Nanobody mutants against a Planctomycetia CysO-cysteine peptidase

Target sequence, possibly a single domain of the peptidase: MGTPSYRPEGFAAPLEIPADVVEAMVAHCQREAPLECCGLLGGEPPRVSSFHPLRNAAASPTRYDADPRDLIAAVVDLRRRGAEILAIYHSHPRWAAVPSATDLRENHYGAVPRIIVSLLTEPPDVRVWRLEPESYEELAWSVVQPAGTALHDPHRAE

Starting nanobody: QVQLVESGGGLVQAGGSLRLSCAASGITDENSVMGWYRQAPGKERELVAGIDLGNDGKYYADSVKGRFTISRDNAKNTVYLQMNSLKPEDTAVYYCAAYEFGPKVKEYWGQGTQVTVSS

The two are predicted to dock like this:
């Protein structure tokens, strides 16, 4: 389980995700199972500071299309914060946290890191990837302590 | 440099139709979402329709569902808003906006085009 070393050129530092954001992201994916879910994580590299769940317009257990209104709302919020998109996540309710051919073919987010949350195991497996048209590379990431960031978390409001 | 150029606005009678166009130059299709906003006098600007240029996903505000259709010309980075069954309350300045993904989201706006629906 070695974490790849930081790559100083052309690559972001290992993504740092607060524990409460990881929990919120996983909970969102579990609530939507058996359908795929998706969302954005925002912040200032390398630290995630915001969580933006998106509706899956495909309503499918094997693919996702982010709802455009939710997507626009999330990017407007990020711009107002002066923040960046640090990752896009989606779930694999019944498959490993490894990019599928569909994930590569339908990637419309460029080099933005992709988080895949697999619900195949308990606890869920969370892995981060850089997607290319015909290949992928796993990226290092870490869980960090919450910084007191106010997050919208629909799963905590149950 | 990204430019958004709207056209197709004008004066139309209630029940009529207009088609707005937004020609986008310099934008990257695969990493962009585009939308049409409108702002009536004394009102907040509202998003009425949106399209994800990467996967062709579409959004419509409840007030325009069934009457407005957003579409695009894949060859030209041009987005259209077909507006049918127009009502006086659709009167507004219509703005095209684009959001280009990257580490930082880039936001672009057109100058707006007036739509006036008379009874």
């Amino acid at each position: 389980m070695g974490t790849p070393s930081y790559r100083p050129e052309g690559f972001a530092a290992p993504l740092e995700i607060p524990a409460d954001v990881v929990e919120a992201m996983v909970a969102h994916c579990q609530r939507e199972a058996p359908l795929e879910c998706c969302g954005l994580l925002g912040g200032e590299p390398p630290r995630v500071s915001s969580f933006h769940p998106l509706r899956n317009a495909a309503a499918s257990p094997t693919r996702y299309d982010a709802d455009p209104r939710d997507l626009i709302a999330a990017v407007v919020d990020l711009r107002r914060r002066g923040a960046e998109i640090l990752a896009i996540y989606h779930s694999h309710p019944r498959w490993a946290a490894v990019p599928s051919a569909t994930d590569l073919r339908e990637n419309h987010y460029g080099a933005v890191p992709r988080i895949i949350v697999s619900l195949l195991t308990e606890p869920p497996d969370v892995r981060v990837w850089r997607l290319e048209p015909e290949s992928y590379e796993e990226l290092a990431w870490s869980v960090v302590q919450p910084a007191g960031t106010a997050l919208h978390d629909p799963h905590r409001a149950e | 440099q990204v430019q958004l150029v709207e056209s197709g606005g004008g004066l139309v009678q209630a029940g009529g139709s207009l088609r707005l166009s937004c020609a986008a130059s310099g934008i990257t299709d695969e990493n962009s979402v585009m939308g049409w906003y409108r702002q009536a006098p004394g009102k907040e600007r509202e998003l009425v329709a949106g399209i994800d240029l990467g996967n062709d996903g579409k959004y419509y505000a409840d007030s325009v569902k069934g009457r407005f259709t957003i579409s695009r010309d894949n060859a030209k980075n041009t987005v259209y808003l077909q507006m049918n069954s127009l009502k006086p309350e659709d009167t507004a300045v219509y703005y095209c906006a684009a959001y280009e993904f990257g580490p930082k989201v880039k936001e672009y706006w057109g100058q707006g085009t007036q739509v006036t629906v008379s009874s």

The site centers on a target helix presenting hydrophobic Pro68, Leu71, Ile72, Val75 and Val76, with Arg69 and Arg79 toward its ends. Around it lie a strand carrying Glu84 and Ile85, and loops carrying Asp65, His108 and Tyr109. Numbering runs sequentially along each chain and follows no antibody scheme.

All structures and binding outcomes here are computed predictions, with no affinity measurements behind them. Each mutant is made from the template, the best nanobody so far, which stays in place until a mutant betters it.

The first mutant has aspartate in place of Asn31 in CDR1 and valine in place of Glu107 in CDR3. Asn31 hydrogen-bonds to the backbone of target Gly110, and Glu107 forms a salt bridge with target Arg79. Predicted binding is sharply reduced, and no reliable complex emerges. Valine cannot keep the salt bridge, which may be part of the cost.

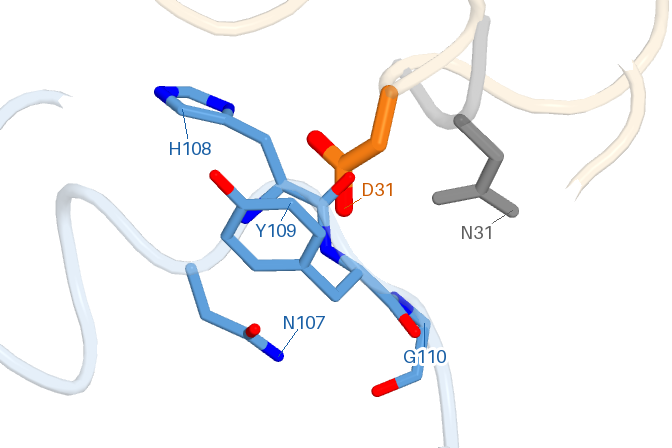
Aspartate at 31, laid onto the template's pose near target Tyr109 and Gly110, with the old side chain gray, the new one orange and target residues blue. In every panel, a dashed line is a polar contact in that particular model; the text goes by what most predictions agree on, which may be fewer bonds.

In CDR2, glutamine in place of Gly50 comes with isoleucine in place of Gly57. Both glycines graze target Pro68, and Gly50 also Ile72. The pair is predicted to impair binding severely. The nanobody's placement becomes uncertain, perhaps because one of the added side chains crowds the helix.

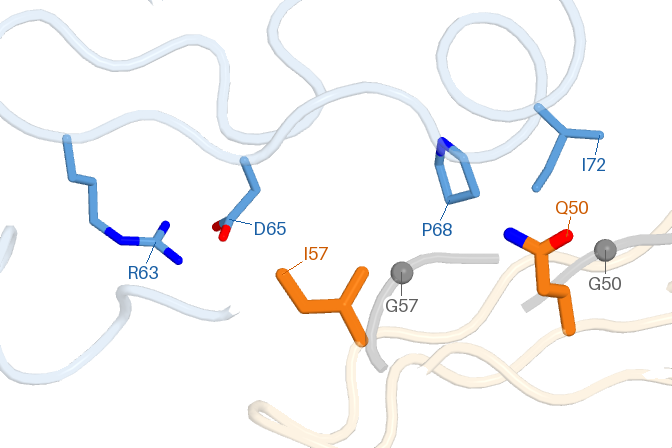
Glutamine at 50 and isoleucine at 57, with target Arg63, Asp65, Pro68 and Ile72.

Next come tyrosine in place of Gly50, beside target Pro68 and Ile72, and tryptophan in place of CDR2's Tyr59, which rests on target Arg69. Predicted binding is reduced. There is no dependable structure, but two enlarged side chains may be more than this face accommodates.

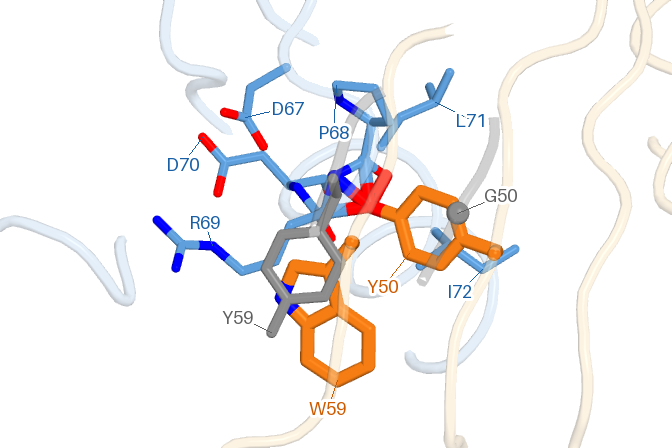
Tyrosine at 50 and tryptophan at 59, with target Pro68, Arg69 and Ile72.

Another mutant has phenylalanine in place of Tyr59, against target Arg69, and arginine in place of CDR3's Tyr99, which covers target Ile72, Val75 and Val76. Predicted binding falls steeply, leaving the contacts unresolved. Burying a charge on that hydrophobic patch is the likelier cause, though neither mutation is tested alone.

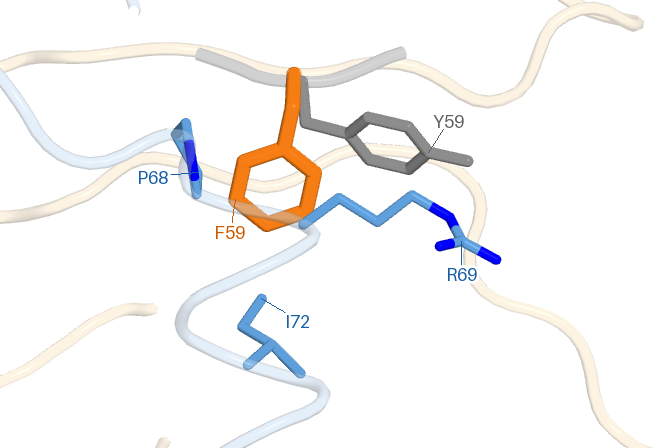
Phenylalanine at 59, laid onto the template's pose near target Pro68, Arg69 and Ile72.

Tyrosine in place of Asn31 and tryptophan in place of Glu107 put aromatic rings where polar side chains meet target Gly110 and Arg79. This is predicted to impair binding, and the complex is poorly defined. The rings plausibly fail to repay the hydrogen bond and charge pair they replace.

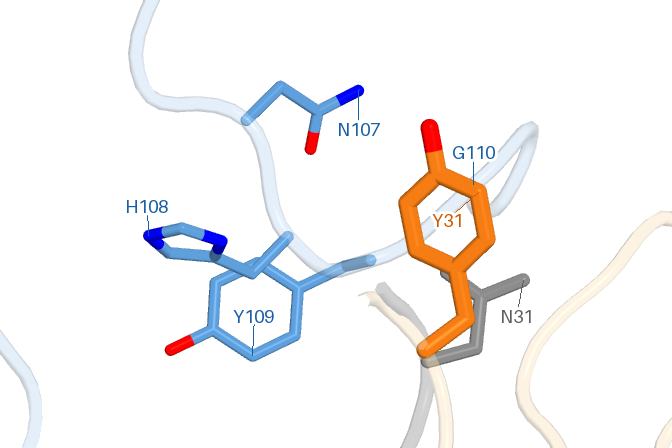
Tyrosine at 31, with target Asn107, His108, Tyr109 and Gly110.

Methionine goes in place of Tyr99, over target Ile72, Val75 and Val76, and glycine in place of Glu107, the partner of target Arg79. Predicted binding is reduced, with no trustworthy arrangement of the chains. Methionine is hydrophobic but flexible, so losing the flat ring, the salt bridge or both could be responsible.

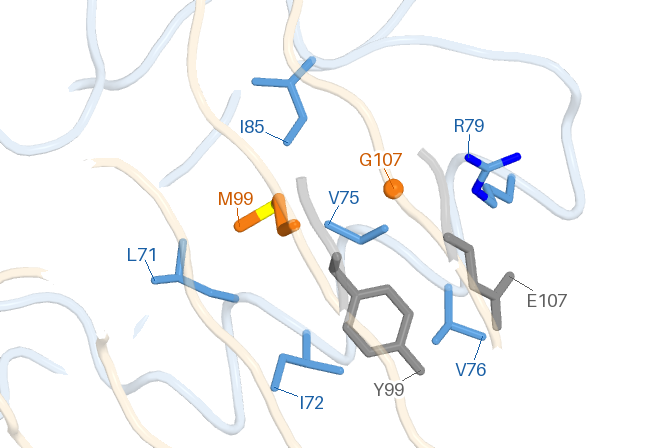
Methionine at 99 and glycine at 107, with target Ile72, Val75, Val76 and Arg79.

Arginine in place of Gly57 puts a long, positive side chain where the nanobody only brushes target Pro68. Predicted binding is greatly improved, and this mutant becomes the template. Arg57 forms a salt bridge with target Asp65, hydrogen-bonds to the backbone of target Ala57 and lies against Pro68. These gains apparently outweigh repulsion from nearby target Arg63. In CDR3, Val105 gains contact with target Arg79, while Phe101 leaves target Ile85.

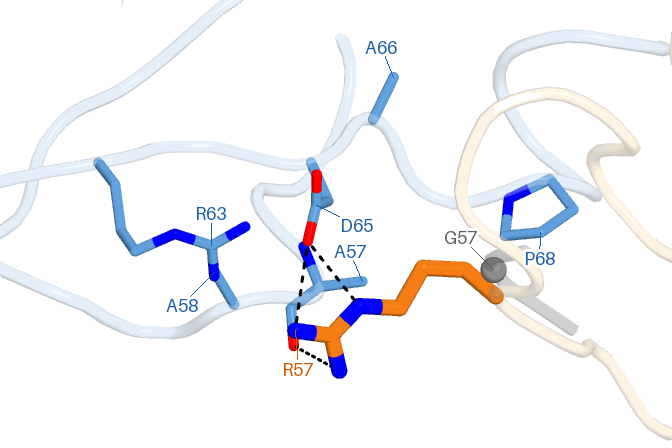
Arginine at 57, with target Ala57, Arg63, Asp65 and Pro68.

Lysine in place of Tyr59, on target Arg69, accompanies phenylalanine in place of CDR3's Pro103, whose backbone hydrogen-bonds to that of target Ile85. A large loss of binding is predicted, without a credible pose. Lysine may repel the target arginine, and removing proline may loosen the loop.

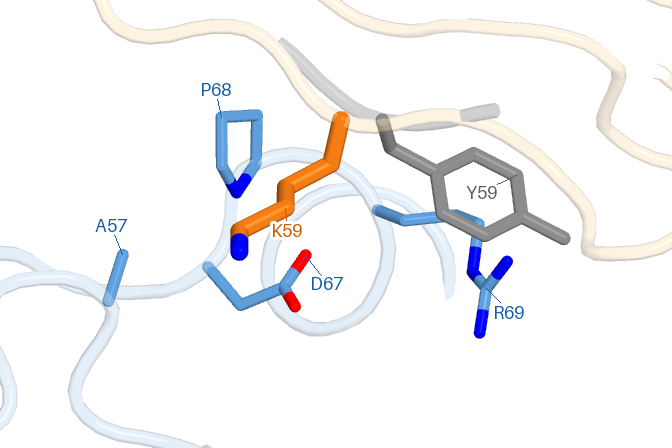
Lysine at 59, with target Ala57, Asp67, Pro68 and Arg69.

Phenylalanine in place of Val105 enlarges a CDR3 residue nestled against target Val75, Arg79 and Ile85. It is predicted to impair binding strongly. The ring keeps those neighbors and adds target Leu78 and Glu84, and nanobody Phe101 regains target Ile85, but Pro103 loses its backbone bond to that residue. The bulk probably shifts the loop along the strand, at a cost that extra packing does not cover.

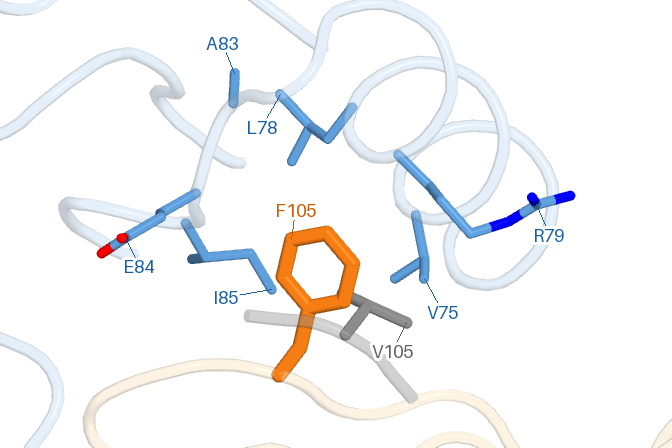
Phenylalanine at 105, with target Val75, Leu78, Arg79, Glu84 and Ile85.

Threonine in place of Glu30 removes a CDR1 charge that only skims target His108. Predicted binding is essentially unchanged, so the template keeps glutamate. Threonine makes the same faint contact, suggesting that this position contributes little.

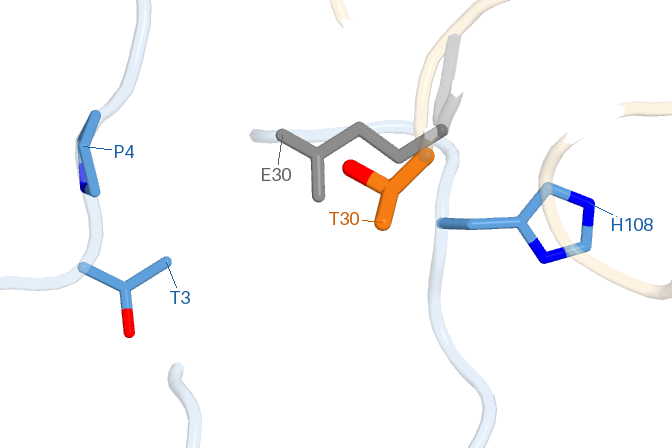
Threonine at 30, with target Thr3, Pro4 and His108.

In CDR3, phenylalanine in place of Tyr99 is paired with valine in place of Phe101. The former residues touch target Ile72, Val75 and Val76, and target Leu71, Val75 and Tyr109, respectively. Predicted binding is improved, and both mutations enter the template. Each position keeps its partners, while nanobody Val33 gains target Leu71 and Pro103 gains target Val112. Trimming the side chains may let the hydrophobic surfaces settle closer, though the credit cannot be divided.

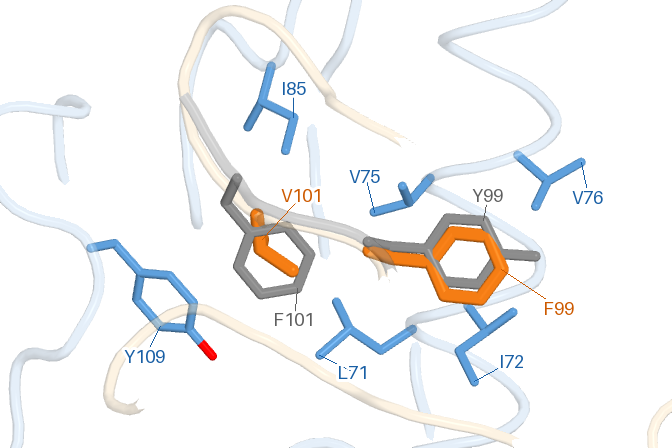
Phenylalanine at 99 and valine at 101, with target Leu71, Ile72, Val75, Val76 and Tyr109.

Tyrosine goes in place of Asn55, a CDR2 residue hydrogen-bonded to target Asp65. Predicted binding is greatly reduced. The tyrosine touches target Asp65, Glu106, His108 and Tyr109 and bonds to the Glu106 backbone, while nanobody Asp52 and Gly54 gain hydrogen bonds too. However, position 55 no longer bonds to Asp65, and Arg57 loses its bond to target Ala57. The original network seems worth more than its replacement.

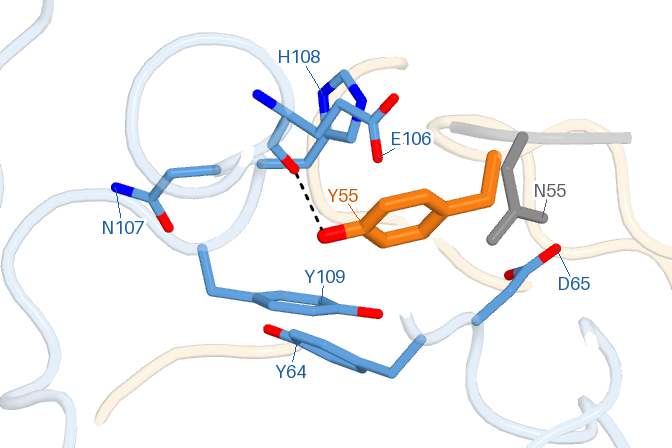
Tyrosine at 55, with target Asp65, Glu106, His108 and Tyr109.

Valine in place of Asn55, at target Asp65, comes with leucine in place of Phe99, on target Ile72, Val75 and Val76. Together they are predicted to impair binding heavily, and no clear pose results. Valine's side chain cannot hydrogen-bond, and leucine may cover the helix less well than a ring.

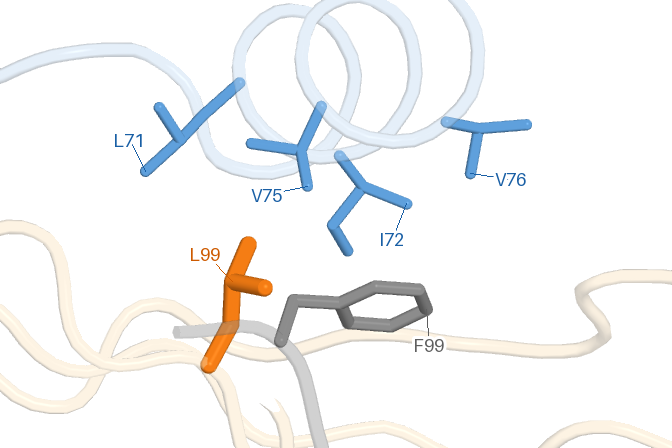
Leucine at 99, with target Leu71, Ile72, Val75 and Val76.

The next mutant has glycine in place of Val101, which meets target Leu71, Val75 and Tyr109, and arginine in place of Pro103, which meets target Ile85 and Val112. Predicted binding drops sharply, and the interface cannot be placed reliably. Both mutations could make CDR3 floppier while removing hydrophobic contact.

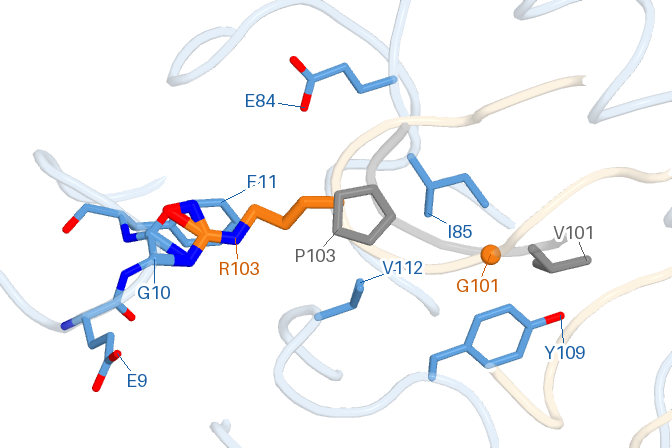
Glycine at 101 and arginine at 103, with target Glu84, Ile85, Tyr109 and Val112.

Proline in place of CDR1's Val33, on target Leu71 and Ile72, joins alanine in place of Pro103, at target Ile85 and Val112. Much weaker binding is predicted, with no convincing complex. Adding one proline and removing another may disturb the shape of either loop.

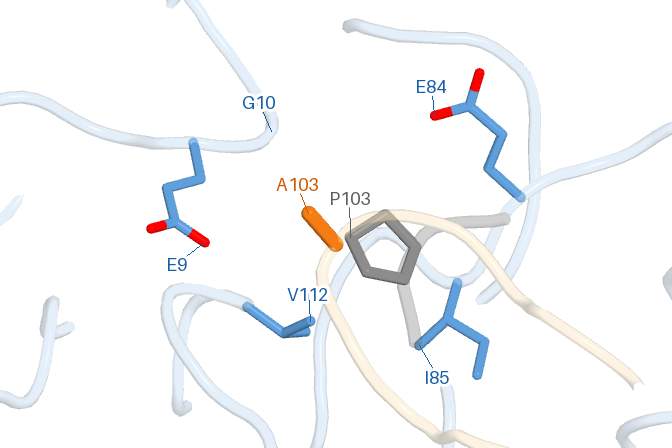
Alanine at 103, with target Glu84, Ile85 and Val112.

Threonine in place of Lys58, a CDR2 residue scarcely reaching target Pro68, is combined with proline in place of Val105, against target Val75, Arg79 and Ile85. The pair is predicted to improve binding and is carried forward. Pro105 keeps valine's partners, adds target Glu84 and accepts a backbone hydrogen bond from Arg79. Thr58 stays peripheral, while nanobody Asp52 gains a hydrogen bond to target His108. Compact proline may steady CDR3 without displacing it, although threonine could also contribute.

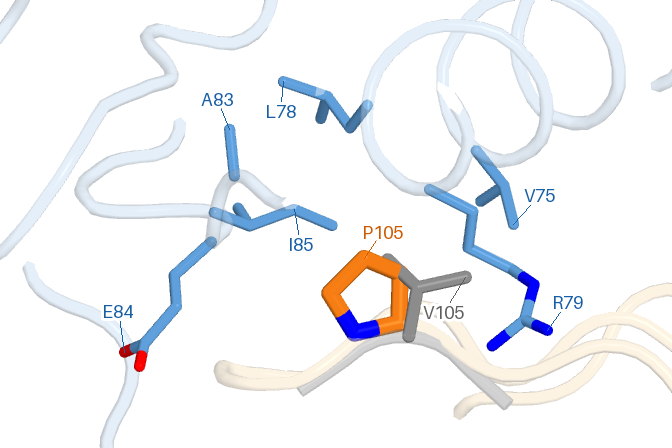
Proline at 105, with target Val75, Arg79, Glu84 and Ile85.

Serine goes in place of Glu30, at the fringe of target His108, and valine in place of Tyr59, now against target Pro68 and Arg69. Predicted binding is about the same, and neither mutation is kept. Val59 retains both contacts, and the backbone of nanobody Tyr60 gains a hydrogen bond to target Arg69. An aromatic ring thus appears dispensable at 59.

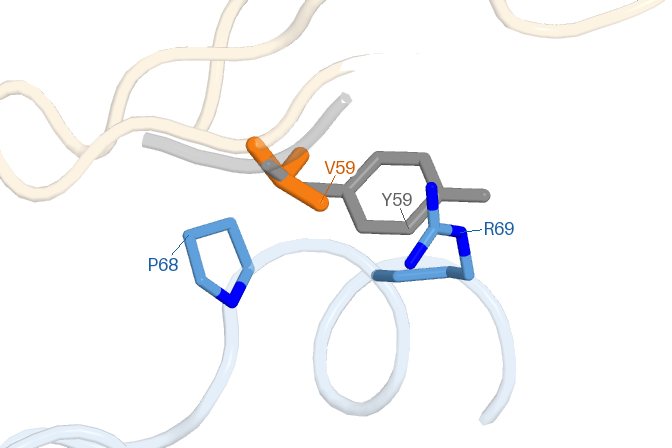
Valine at 59, with target Pro68 and Arg69.

The best design carries Arg57, Thr58, Phe99, Val101 and Pro105, and its predicted binding is greatly improved over the start, with a confidently modelled interface. Its sequence is: QVQLVESGGGLVQAGGSLRLSCAASGITDENSVMGWYRQAPGKERELVAGIDLGNDRTYYADSVKGRFTISRDNAKNTVYLQMNSLKPEDTAVYYCAAFEVGPKPKEYWGQGTQVTVSS

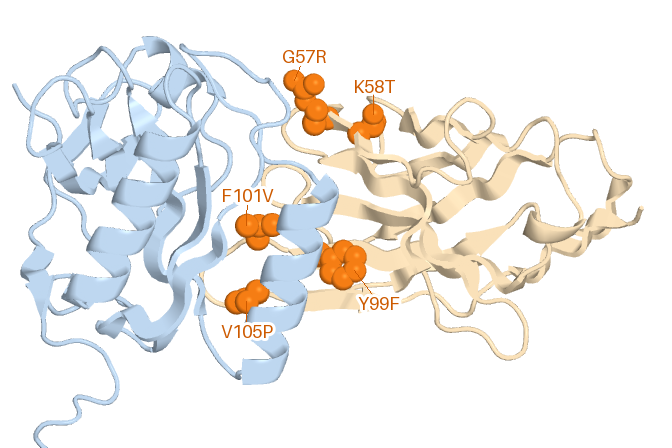
The whole final complex, with the target pale blue, the nanobody pale orange and side chains that differ from the start as orange spheres.

The predictions favor a hydrophobic center over the target helix, supplied by nanobody Val33, framework Leu47, aromatic Phe99 and compact Val101, with polar anchors on either side. In CDR2, they favor arginine at 57, the clearest single gain, and asparagine at 55, both engaging target Asp65. In CDR3, they favor prolines at 103 and 105, with backbone bonds to target Ile85 and Arg79, and glutamate at 107 to pair with that arginine. Positions 30 and 59 appear to tolerate some smaller side chains.

The predictions disfavor bulky rings at 55 and 105, which add contacts but cost existing hydrogen bonds. Less certainly, since the evidence comes from paired mutations, they argue against enlarging Gly50, putting a charged or nonaromatic residue at 99, stripping the side chain from 101, or replacing Asn31, Pro103 or Glu107.